# How side-chain changes in a nanobody affect its predicted grip on FeoA

The target is ferrous iron transport protein A (FeoA) from Bacteria, and the sequence shown may be one domain of it.

Target sequence: MSRYRYFPLISAPPERKLRIVEVLGGHGLRKRLFDLGFHKGDEIILDARGLLRGPILVRSVSSDTVVAIGRGIAQKIMVEIISDEE

The binder is a nanobody, and both chains are numbered sequentially from their first residue.

Starting binder sequence: QVQLVESGGGLVQAGGSLRLSCAASRSMLDILYVGWYRQAPGKQRELVADILDDGRTFYADSVKGRFTIARDNAKNTAYLQMNSLKPEDTAVYYCNAYDRRSNDGNLWGQGTQVTVSS

Structure prediction before any mutation:
Amino acid sequence: MSRYRYFPLISAPPERKLRIVEVLGGHGLRKRLFDLGFHKGDEIILDARGLLRGPILVRSVSSDTVVAIGRGIAQKIMVEIISDEE
Amino acid sequence: QVQLVESGGGLVQAGGSLRLSCAASRSMLDILYVGWYRQAPGKQRELVADILDDGRTFYADSVKGRFTIARDNAKNTAYLQMNSLKPEDTAVYYCNAYDRRSNDGNLWGQGTQVTVSS
């Protein structure tokens, strides 16, 4: 169990700026996310509207693109919370 | 499963103060962050403030300087001190937390109503 400040995207606080720190899946998953504009280091926001069952909504801060991501995939995207002071 | 229970809401005149509490049913030592969200009728739930386990805080621009978030790990409780309340602060306030020990991790309370009259 990790003690670092990062955690799966599916558990992230909504409407809070996050940074992608790692994608745990294989090459195919990483390529799909890369093609959608989501890679390690990107800043994203989890949209509060997608908190129910079903896919979660993720907004890229840099491109303003919103993508629906399946919950299984969201468990493999590790994020950290970006503080106001950072 | 860990449960979160909010309290401290109510009716208050503009300019007044309230303190919300979010009590956790399990130790806060494993809680990475605690946050307060609010939702007014017909509006999207919005982040108000949060606090990480290392003490770093975040505040929405609309509440900076008026609201203060704190956590008391010994009492398994997080607090939102709300000063200089305005009618636009009227909403249901929800506590949110992430428990590092849980597979789900993400926890929500049932909400507490805050109503600010002009």

Structures and effects alike are computed, not measured: each effect comes from asking a structure prediction model how the interface compares before and after a replacement.

## Trial 1: R101S

Arg101 sits in CDR3 of the binder. In the starting design, which is the first baseline, its long, positively charged side chain makes no lasting contact with the target. The replacement puts a small, neutral serine there.

Our model estimates that R101S does not change binding to any meaningful degree, so the baseline stays as it is. Ser101 makes no steady contact with the target either. A side chain that does little at the interface can probably be exchanged for another that does equally little.

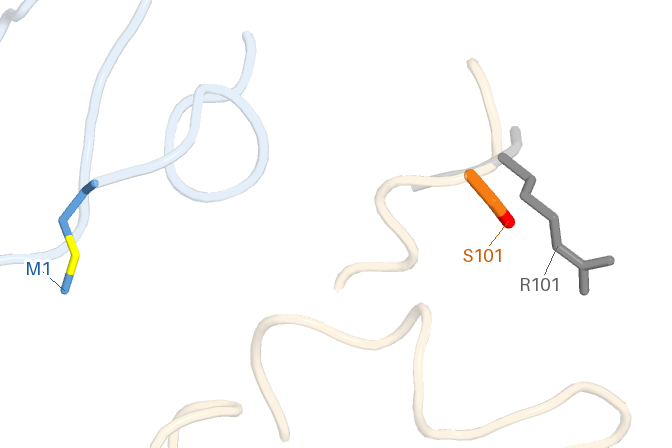
Close-up of R101S with target residue Met1; the old side chain is gray, the new one orange and the target blue. Only one of the repeated predictions is pictured each time, with dashes for its possible hydrogen bonds; the description keeps to bonds found in a majority of the models.

## Trial 2: R100N

One position earlier in CDR3 is Arg100, which also lacks a steady contact with the target in the baseline. The replacement is asparagine, which is shorter and uncharged.

The predicted verdict on R100N is destabilizing for binding, and the baseline keeps Arg100. The model does not place Asn100 reliably, so there are no new contacts to interpret. The loss of reach or of positive charge may matter here, but the contacts do not explain the result.

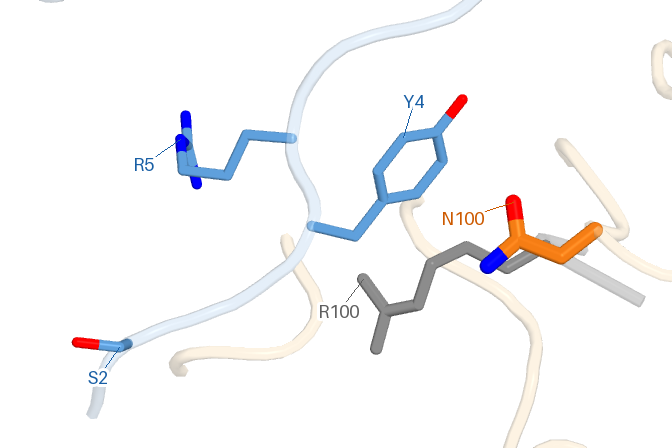
Close-up of R100N with target residues Ser2, Tyr4 and Arg5.

## Trial 3: R56T

Arg56, in CDR2, has a mixed role in the baseline. It rests against the target's Ser83, but it also lies close to the target's Arg5, and two positive charges repel each other. The replacement is threonine, which is smaller and neutral.

Against the baseline, the R56T variant is predicted to tie on affinity, and Arg56 is retained. Thr56 has no steady contact of its own. Elsewhere, the binder's Arg100 now lies against Tyr4, and the side chain of Asn106 hydrogen-bonds to the backbone of Ala12, while Asp104 loses its backbone hydrogen bond to Ser11. Relief from the repulsion may roughly offset the lost contact with Ser83.

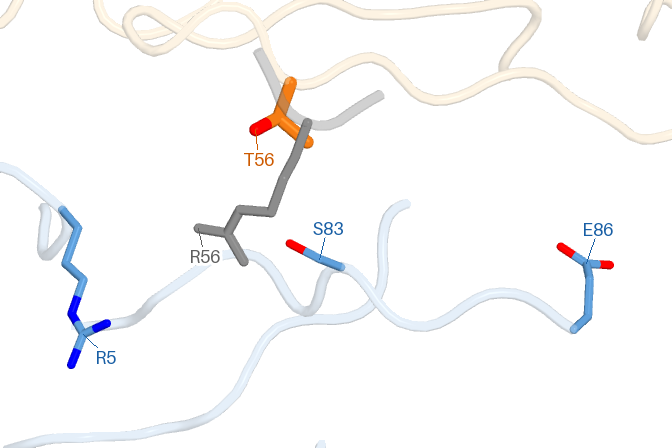
Close-up of R56T with target residues Arg5, Ser83 and Glu86.

## Trial 4: L32I

Leu32, in CDR1, rests against the target's Phe7, one greasy side chain against another. The replacement is isoleucine, which has the same number of atoms but branches closer to the backbone.

Benchmarked against the baseline, the L32I variant is predicted to rank higher for binding, so Ile32 is carried forward into a new baseline. Ile32 keeps Phe7 and also touches Arg5. Around it, Tyr98 gains contact with Pro8, and Asn106 gains a backbone hydrogen bond to Ser11, while Tyr33 and Asp104 each lose a hydrogen bond there. The likeliest reason is that isoleucine's shape lets a side chain of similar size and greasiness meet both neighbors.

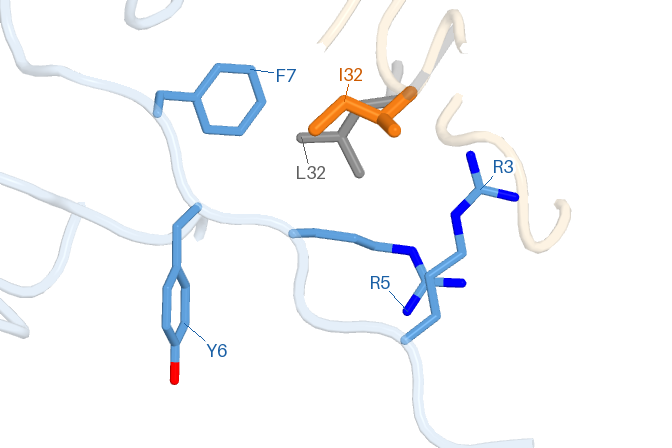
Close-up of L32I with target residues Arg3, Arg5, Tyr6 and Phe7.

## Trial 5: F58H

Phe58, in CDR2, lies against the target's Arg16. The replacement is histidine, still a flat aromatic ring, but smaller and polar.

Our model estimates that F58H boosts binding, and His58 joins Ile32 in the baseline. His58 still lies against Arg16, and the one recorded change elsewhere is a loss: Asn106 gives up its backbone hydrogen bond to Ser11. The contact list therefore does not account for the gain. A polar ring may simply be better suited than a greasy one to a spot beside charged Arg16 and Asp84.

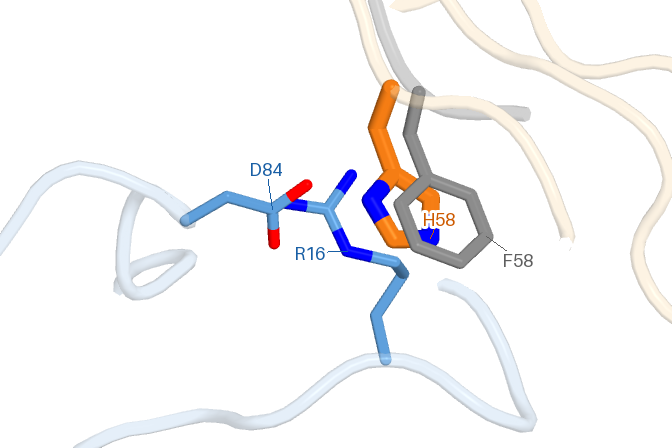
Close-up of F58H with target residues Arg16 and Asp84.

## Trial 6: I32F

This trial returns to CDR1, where Ile32 now touches the target's Arg5 and Phe7. The replacement is phenylalanine, which is also greasy but larger and aromatic.

The predicted verdict on I32F is destabilizing for binding, and the baseline keeps Ile32. Phe32 reaches the same two residues, so the contacts alone do not separate the variants. The extra bulk of the ring may fit this space less comfortably.

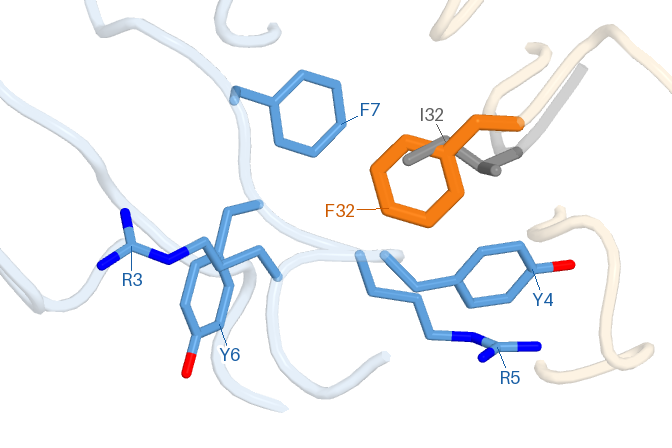
Close-up of I32F with target residues Arg3, Tyr4, Arg5, Tyr6 and Phe7.

## Trial 7: Y33L

Next to Ile32 is Tyr33, whose ring lies against three target residues in the baseline: Phe7, Pro13 and Ile81. The replacement, leucine, is greasy but has no ring and no hydroxyl.

Against the baseline, the Y33L variant is predicted to lose heavily on affinity, and Tyr33 stays. Leu33 still meets Pro13 and Ile81 but no longer Phe7. New contacts form elsewhere, from Leu47 to Glu15, Arg56 to Ser83 and Arg100 to Tyr4, while Ile32 loses Arg5 and Tyr98 loses Pro8. The loss of the broad aromatic surface is a plausible cause, and the new contacts do not make up for it.

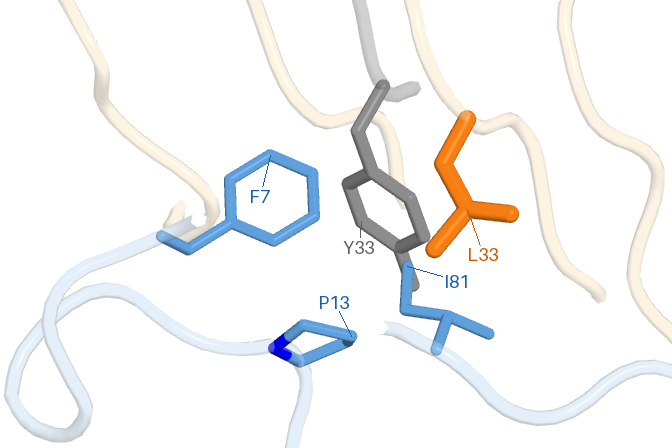
Close-up of Y33L with target residues Phe7, Pro13 and Ile81.

## Trial 8: H58Y

His58, in CDR2, lies against the target's Arg16. The replacement is tyrosine, a larger ring that carries a hydroxyl.

Benchmarked against the baseline, the H58Y variant is predicted to rank lower for binding, so His58 remains. Tyr58 makes the same contact with Arg16. Since tyrosine also has a polar group, polarity alone cannot be what favors histidine; its smaller size may contribute as well.

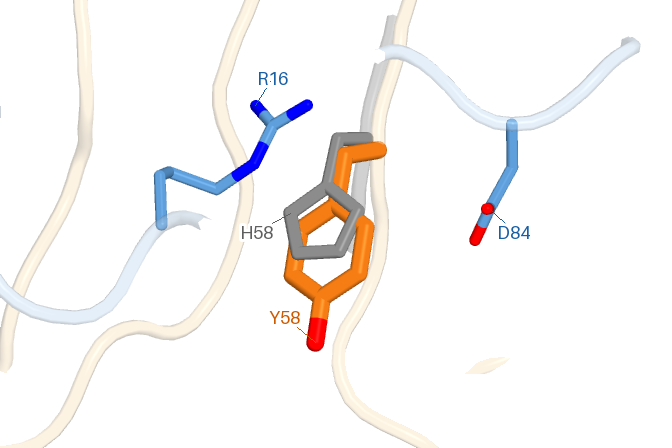
Close-up of H58Y with target residues Arg16 and Asp84.

## Trial 9: I32S

Position 32 is tried again, with Ile32 still resting on the target's Arg5 and Phe7. This replacement is serine, which is small and polar.

Our model estimates that I32S diminishes binding, and the baseline is unchanged. Ser32 only grazes Tyr4 and Phe7, and the binder's Asp54 loses its close packing with Arg5. The simplest reading is that serine is too short and too polar to replace the greasy contact with Phe7.

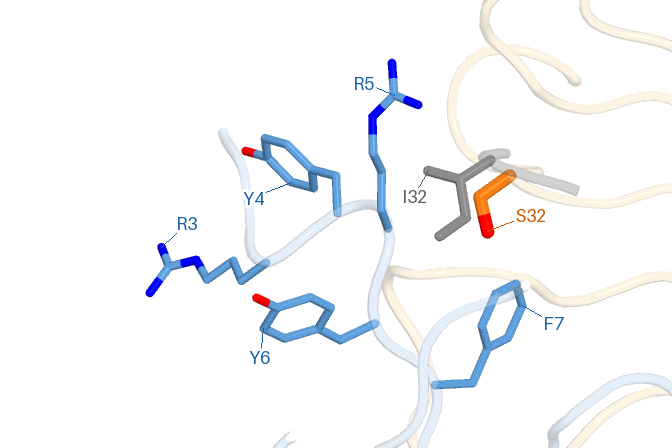
Close-up of I32S with target residues Arg3, Tyr4, Arg5, Tyr6 and Phe7.

## Trial 10: G105Y

Gly105, in CDR3, has no side chain and makes only a slight contact with the target's Ser11. The replacement is tyrosine, which adds a large aromatic group.

The predicted verdict on G105Y is destabilizing for binding, and Gly105 is kept. Tyr105 does gain a hydrogen bond to Ser11, but through its backbone, not its ring. Meanwhile Arg100 comes close to the like-charged Arg5, and Tyr98 loses Pro8. A bulky side chain in place of glycine may disturb the way the rest of the loop sits.

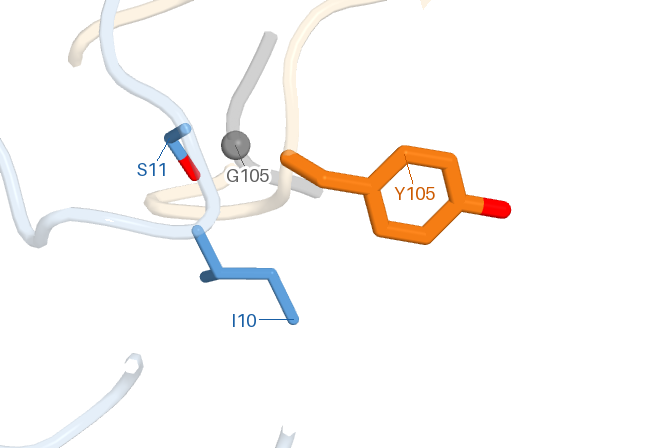
Close-up of G105Y with target residues Ile10 and Ser11.

## Trial 11: R56W

In the current baseline, Arg56 of CDR2 has one notable neighbor on the target, the like-charged Arg5. The replacement is tryptophan, which removes the charge and adds a large, flat ring system.

Against the baseline, the R56W variant is predicted to lose on affinity, and Arg56 stays. Trp56 lies against Arg3, and Trp108 gains Leu51, but Asp50 loses its packing against Arg16 and Tyr98 loses Pro8. Removing the repulsion is evidently not enough here, and the bulk of tryptophan may come at the expense of contacts elsewhere.

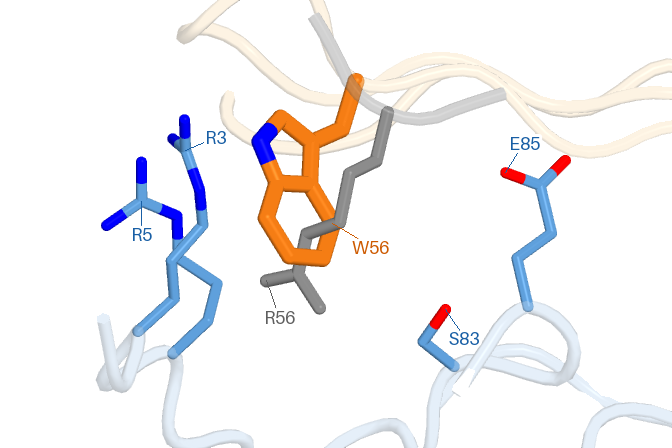
Close-up of R56W with target residues Arg3, Arg5, Ser83 and Glu85.

## Trial 12: N106M

Asn106, in CDR3, rests against the target's Ser11. The replacement is methionine, a longer, flexible and nonpolar side chain.

Benchmarked against the baseline, the N106M variant is predicted to rank higher for binding, and Met106 enters the baseline alongside Ile32 and His58. Met106 keeps Ser11 and adds Pro13. A greasy side chain long enough to cover a proline is a likely source of the gain.

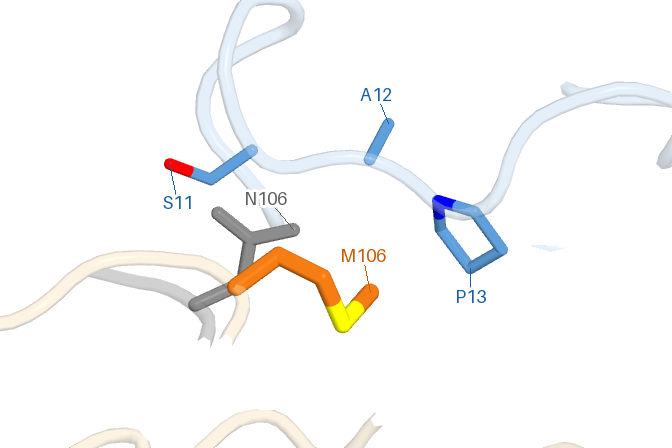
Close-up of N106M with target residues Ser11, Ala12 and Pro13.

## Trial 13: D50H

Asp50, in CDR2, pairs its negative charge with the target's positively charged Arg16 in a salt bridge and also packs against it. The replacement is histidine, which cannot supply that negative charge.

Our model estimates that D50H greatly diminishes binding, and Asp50 stays. His50 turns up against Ile81 instead, its contacts with Arg16 gone, and Tyr98 loses Pro8. Loss of the salt bridge is the most likely cause.

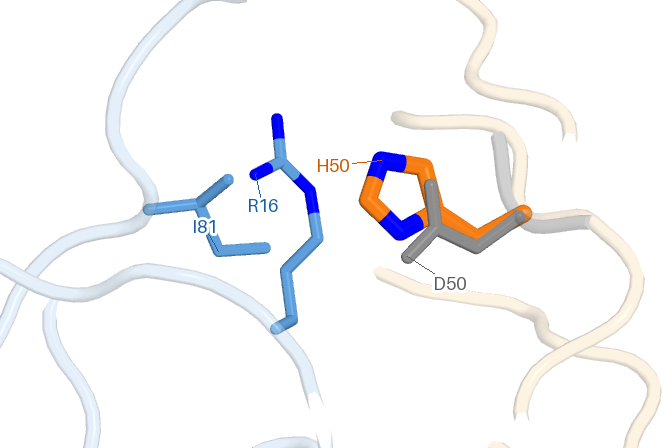
Close-up of D50H with target residues Arg16 and Ile81.

## Trial 14: D50N

The same aspartate, with the same salt bridge to the target's Arg16, is now replaced by asparagine. The two side chains are nearly identical in size and shape, but asparagine is neutral.

The predicted verdict on D50N is strongly destabilizing for binding, and the baseline again keeps Asp50. The model gives no dependable position for Asn50, so its contacts cannot be read. Because so little besides charge differs, the result fits the idea that Arg16 needs a negative partner.

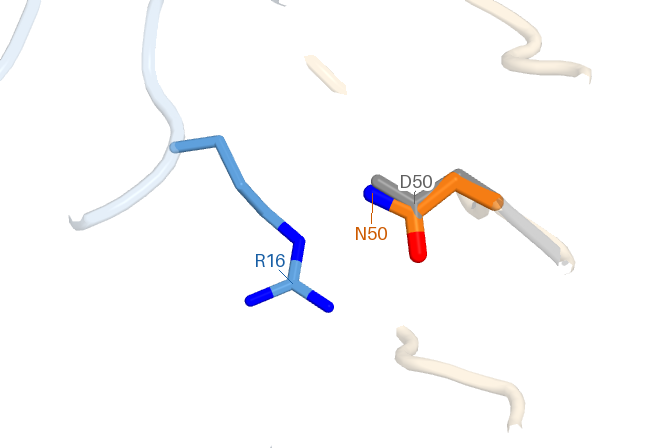
Close-up of D50N with target residue Arg16, the variant laid onto the earlier design's pose.

## Trial 15: Y98R

Tyr98, in CDR3, lies against the target's Phe7, Pro8 and Ser11. The replacement is arginine, which is long and positively charged and has no aromatic ring.

Against the baseline, the Y98R variant is predicted to lose by a wide margin on affinity, and Tyr98 stays. Arg98 still touches Phe7 and hydrogen-bonds to Ser11, but Pro8 is lost. Leu47 gains Glu15 and Met106 gains Ala12, while Ile32 loses Arg5, Tyr33 loses Phe7, and Arg100 loses its hydrogen bond to the backbone of Tyr4. A charged chain is probably a poor substitute for an aromatic ring against Phe7 and Pro8.

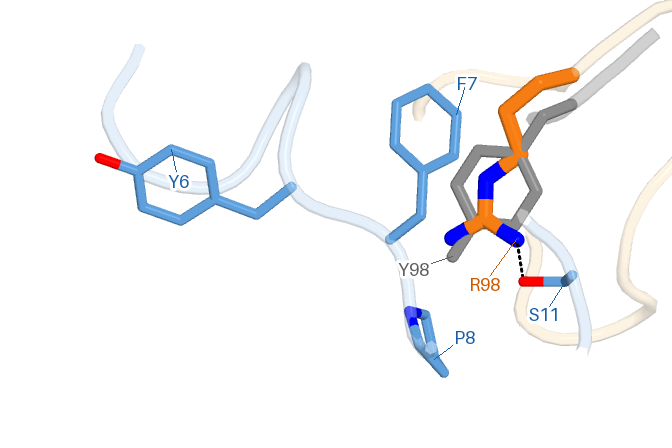
Close-up of Y98R with target residues Tyr6, Phe7, Pro8 and Ser11.

## Trial 16: N96L

Asn96, near the start of CDR3, makes only a glancing contact with the target's Pro14. The replacement is leucine, similar in size but greasy.

Benchmarked against the baseline, the N96L variant is predicted to rank lower for binding, so Asn96 is kept. Leu96 gains a fuller contact, with Pro13, which would ordinarily look favorable. The contacts do not explain why the prediction goes the other way.

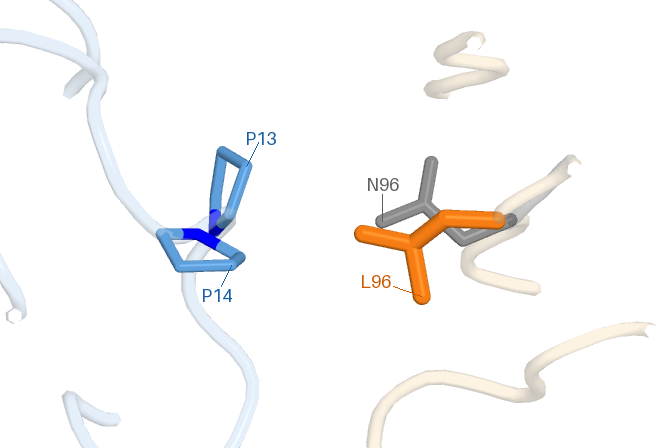
Close-up of N96L with target residues Pro13 and Pro14.

## Trial 17: Y33Q

Tyr33, in CDR1, is tested again while resting on the target's Phe7, Pro13 and Ile81. This replacement is glutamine, which is flexible, polar and not aromatic.

Our model estimates that Y33Q diminishes binding by a large amount, and Tyr33 remains. Gln33 touches the same three residues, so keeping the contacts is not enough. What glutamine lacks, as leucine does, is the aromatic ring, and that is the likeliest reason.

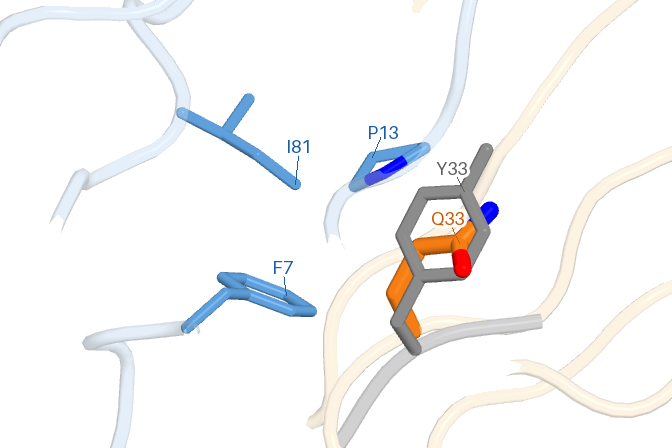
Close-up of Y33Q with target residues Phe7, Pro13 and Ile81.

## Trial 18: M106E

Met106, in CDR3, covers the target's Ser11 and Pro13. The replacement is glutamate, which is similar in length but negatively charged.

The predicted verdict on M106E is strongly destabilizing for binding, and Met106 stays. Glu106 forms a salt bridge with Arg71 and gives up both Ser11 and Pro13. Asp50 loses its packing against Arg16, and Arg100 its hydrogen bond to the backbone of Tyr4. A charged group is probably a poor match for the surface that methionine covers, and the new salt bridge does not compensate.

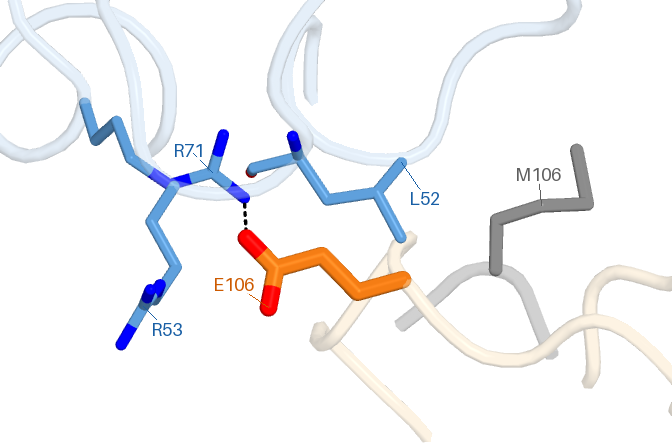
Close-up of M106E with target residues Leu52, Arg53 and Arg71, the old binder laid onto the new pose.

## The final design

The best design is the baseline left after the last trial. It carries L32I, F58H and N106M, and is predicted to bind far better than the starting design, with moderate confidence in the modelled interface.

Final binder sequence: QVQLVESGGGLVQAGGSLRLSCAASRSMLDIIYVGWYRQAPGKQRELVADILDDGRTHYADSVKGRFTIARDNAKNTAYLQMNSLKPEDTAVYYCNAYDRRSNDGMLWGQGTQVTVSS

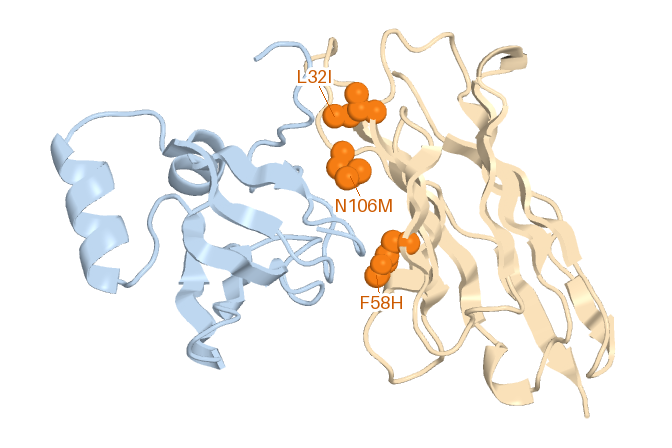
The whole final complex, with the target pale blue, the binder pale orange, and the side chains that differ from the start shown as orange spheres.

## What this target wants from a binder

The predictions favor a binder that combines a greasy, partly aromatic center with well-placed negative charge. The center faces the target's Phe7, Pro8, Ser11, Pro13 and Ile81. Tyr33 needs its aromatic ring, since neither leucine nor glutamine replaces it, even when most or all of its contacts survive. Tyr98 also appears to need a ring, though only arginine was tried there. Position 32 favors a compact, greasy side chain: isoleucine is predicted to do better than leucine, phenylalanine or serine. Position 106 favors methionine over asparagine and strongly disfavors glutamate.

The charged side of the interface centers on Arg16 and Arg5. Asp50 should keep its negative charge opposite Arg16, as both neutral asparagine and histidine are predicted to cost a great deal. Asp53 and Asp54 form salt bridges with Arg5 and look worth keeping, although neither was tested. Beside Arg16 and Asp84, position 58 favors histidine over phenylalanine and tyrosine, for reasons the contacts only partly show.

Some positions call for restraint. Arg56 sits near a like charge, yet threonine brings no gain and tryptophan is predicted to hurt. Gly105 is better left without a large side chain, and Asn96 is better not made greasy. Arg100 is worth keeping: asparagine was predicted to be worse in the starting design, and in the final one the arginine side chain hydrogen-bonds to the backbone of Ser2 and Tyr4. Arg101 tolerates serine.

The broader lesson is that a new contact is not in itself an improvement. Several replacements gain one and are still predicted to bind less well, so a change should be judged by what the whole interface keeps as well as by what the new side chain touches.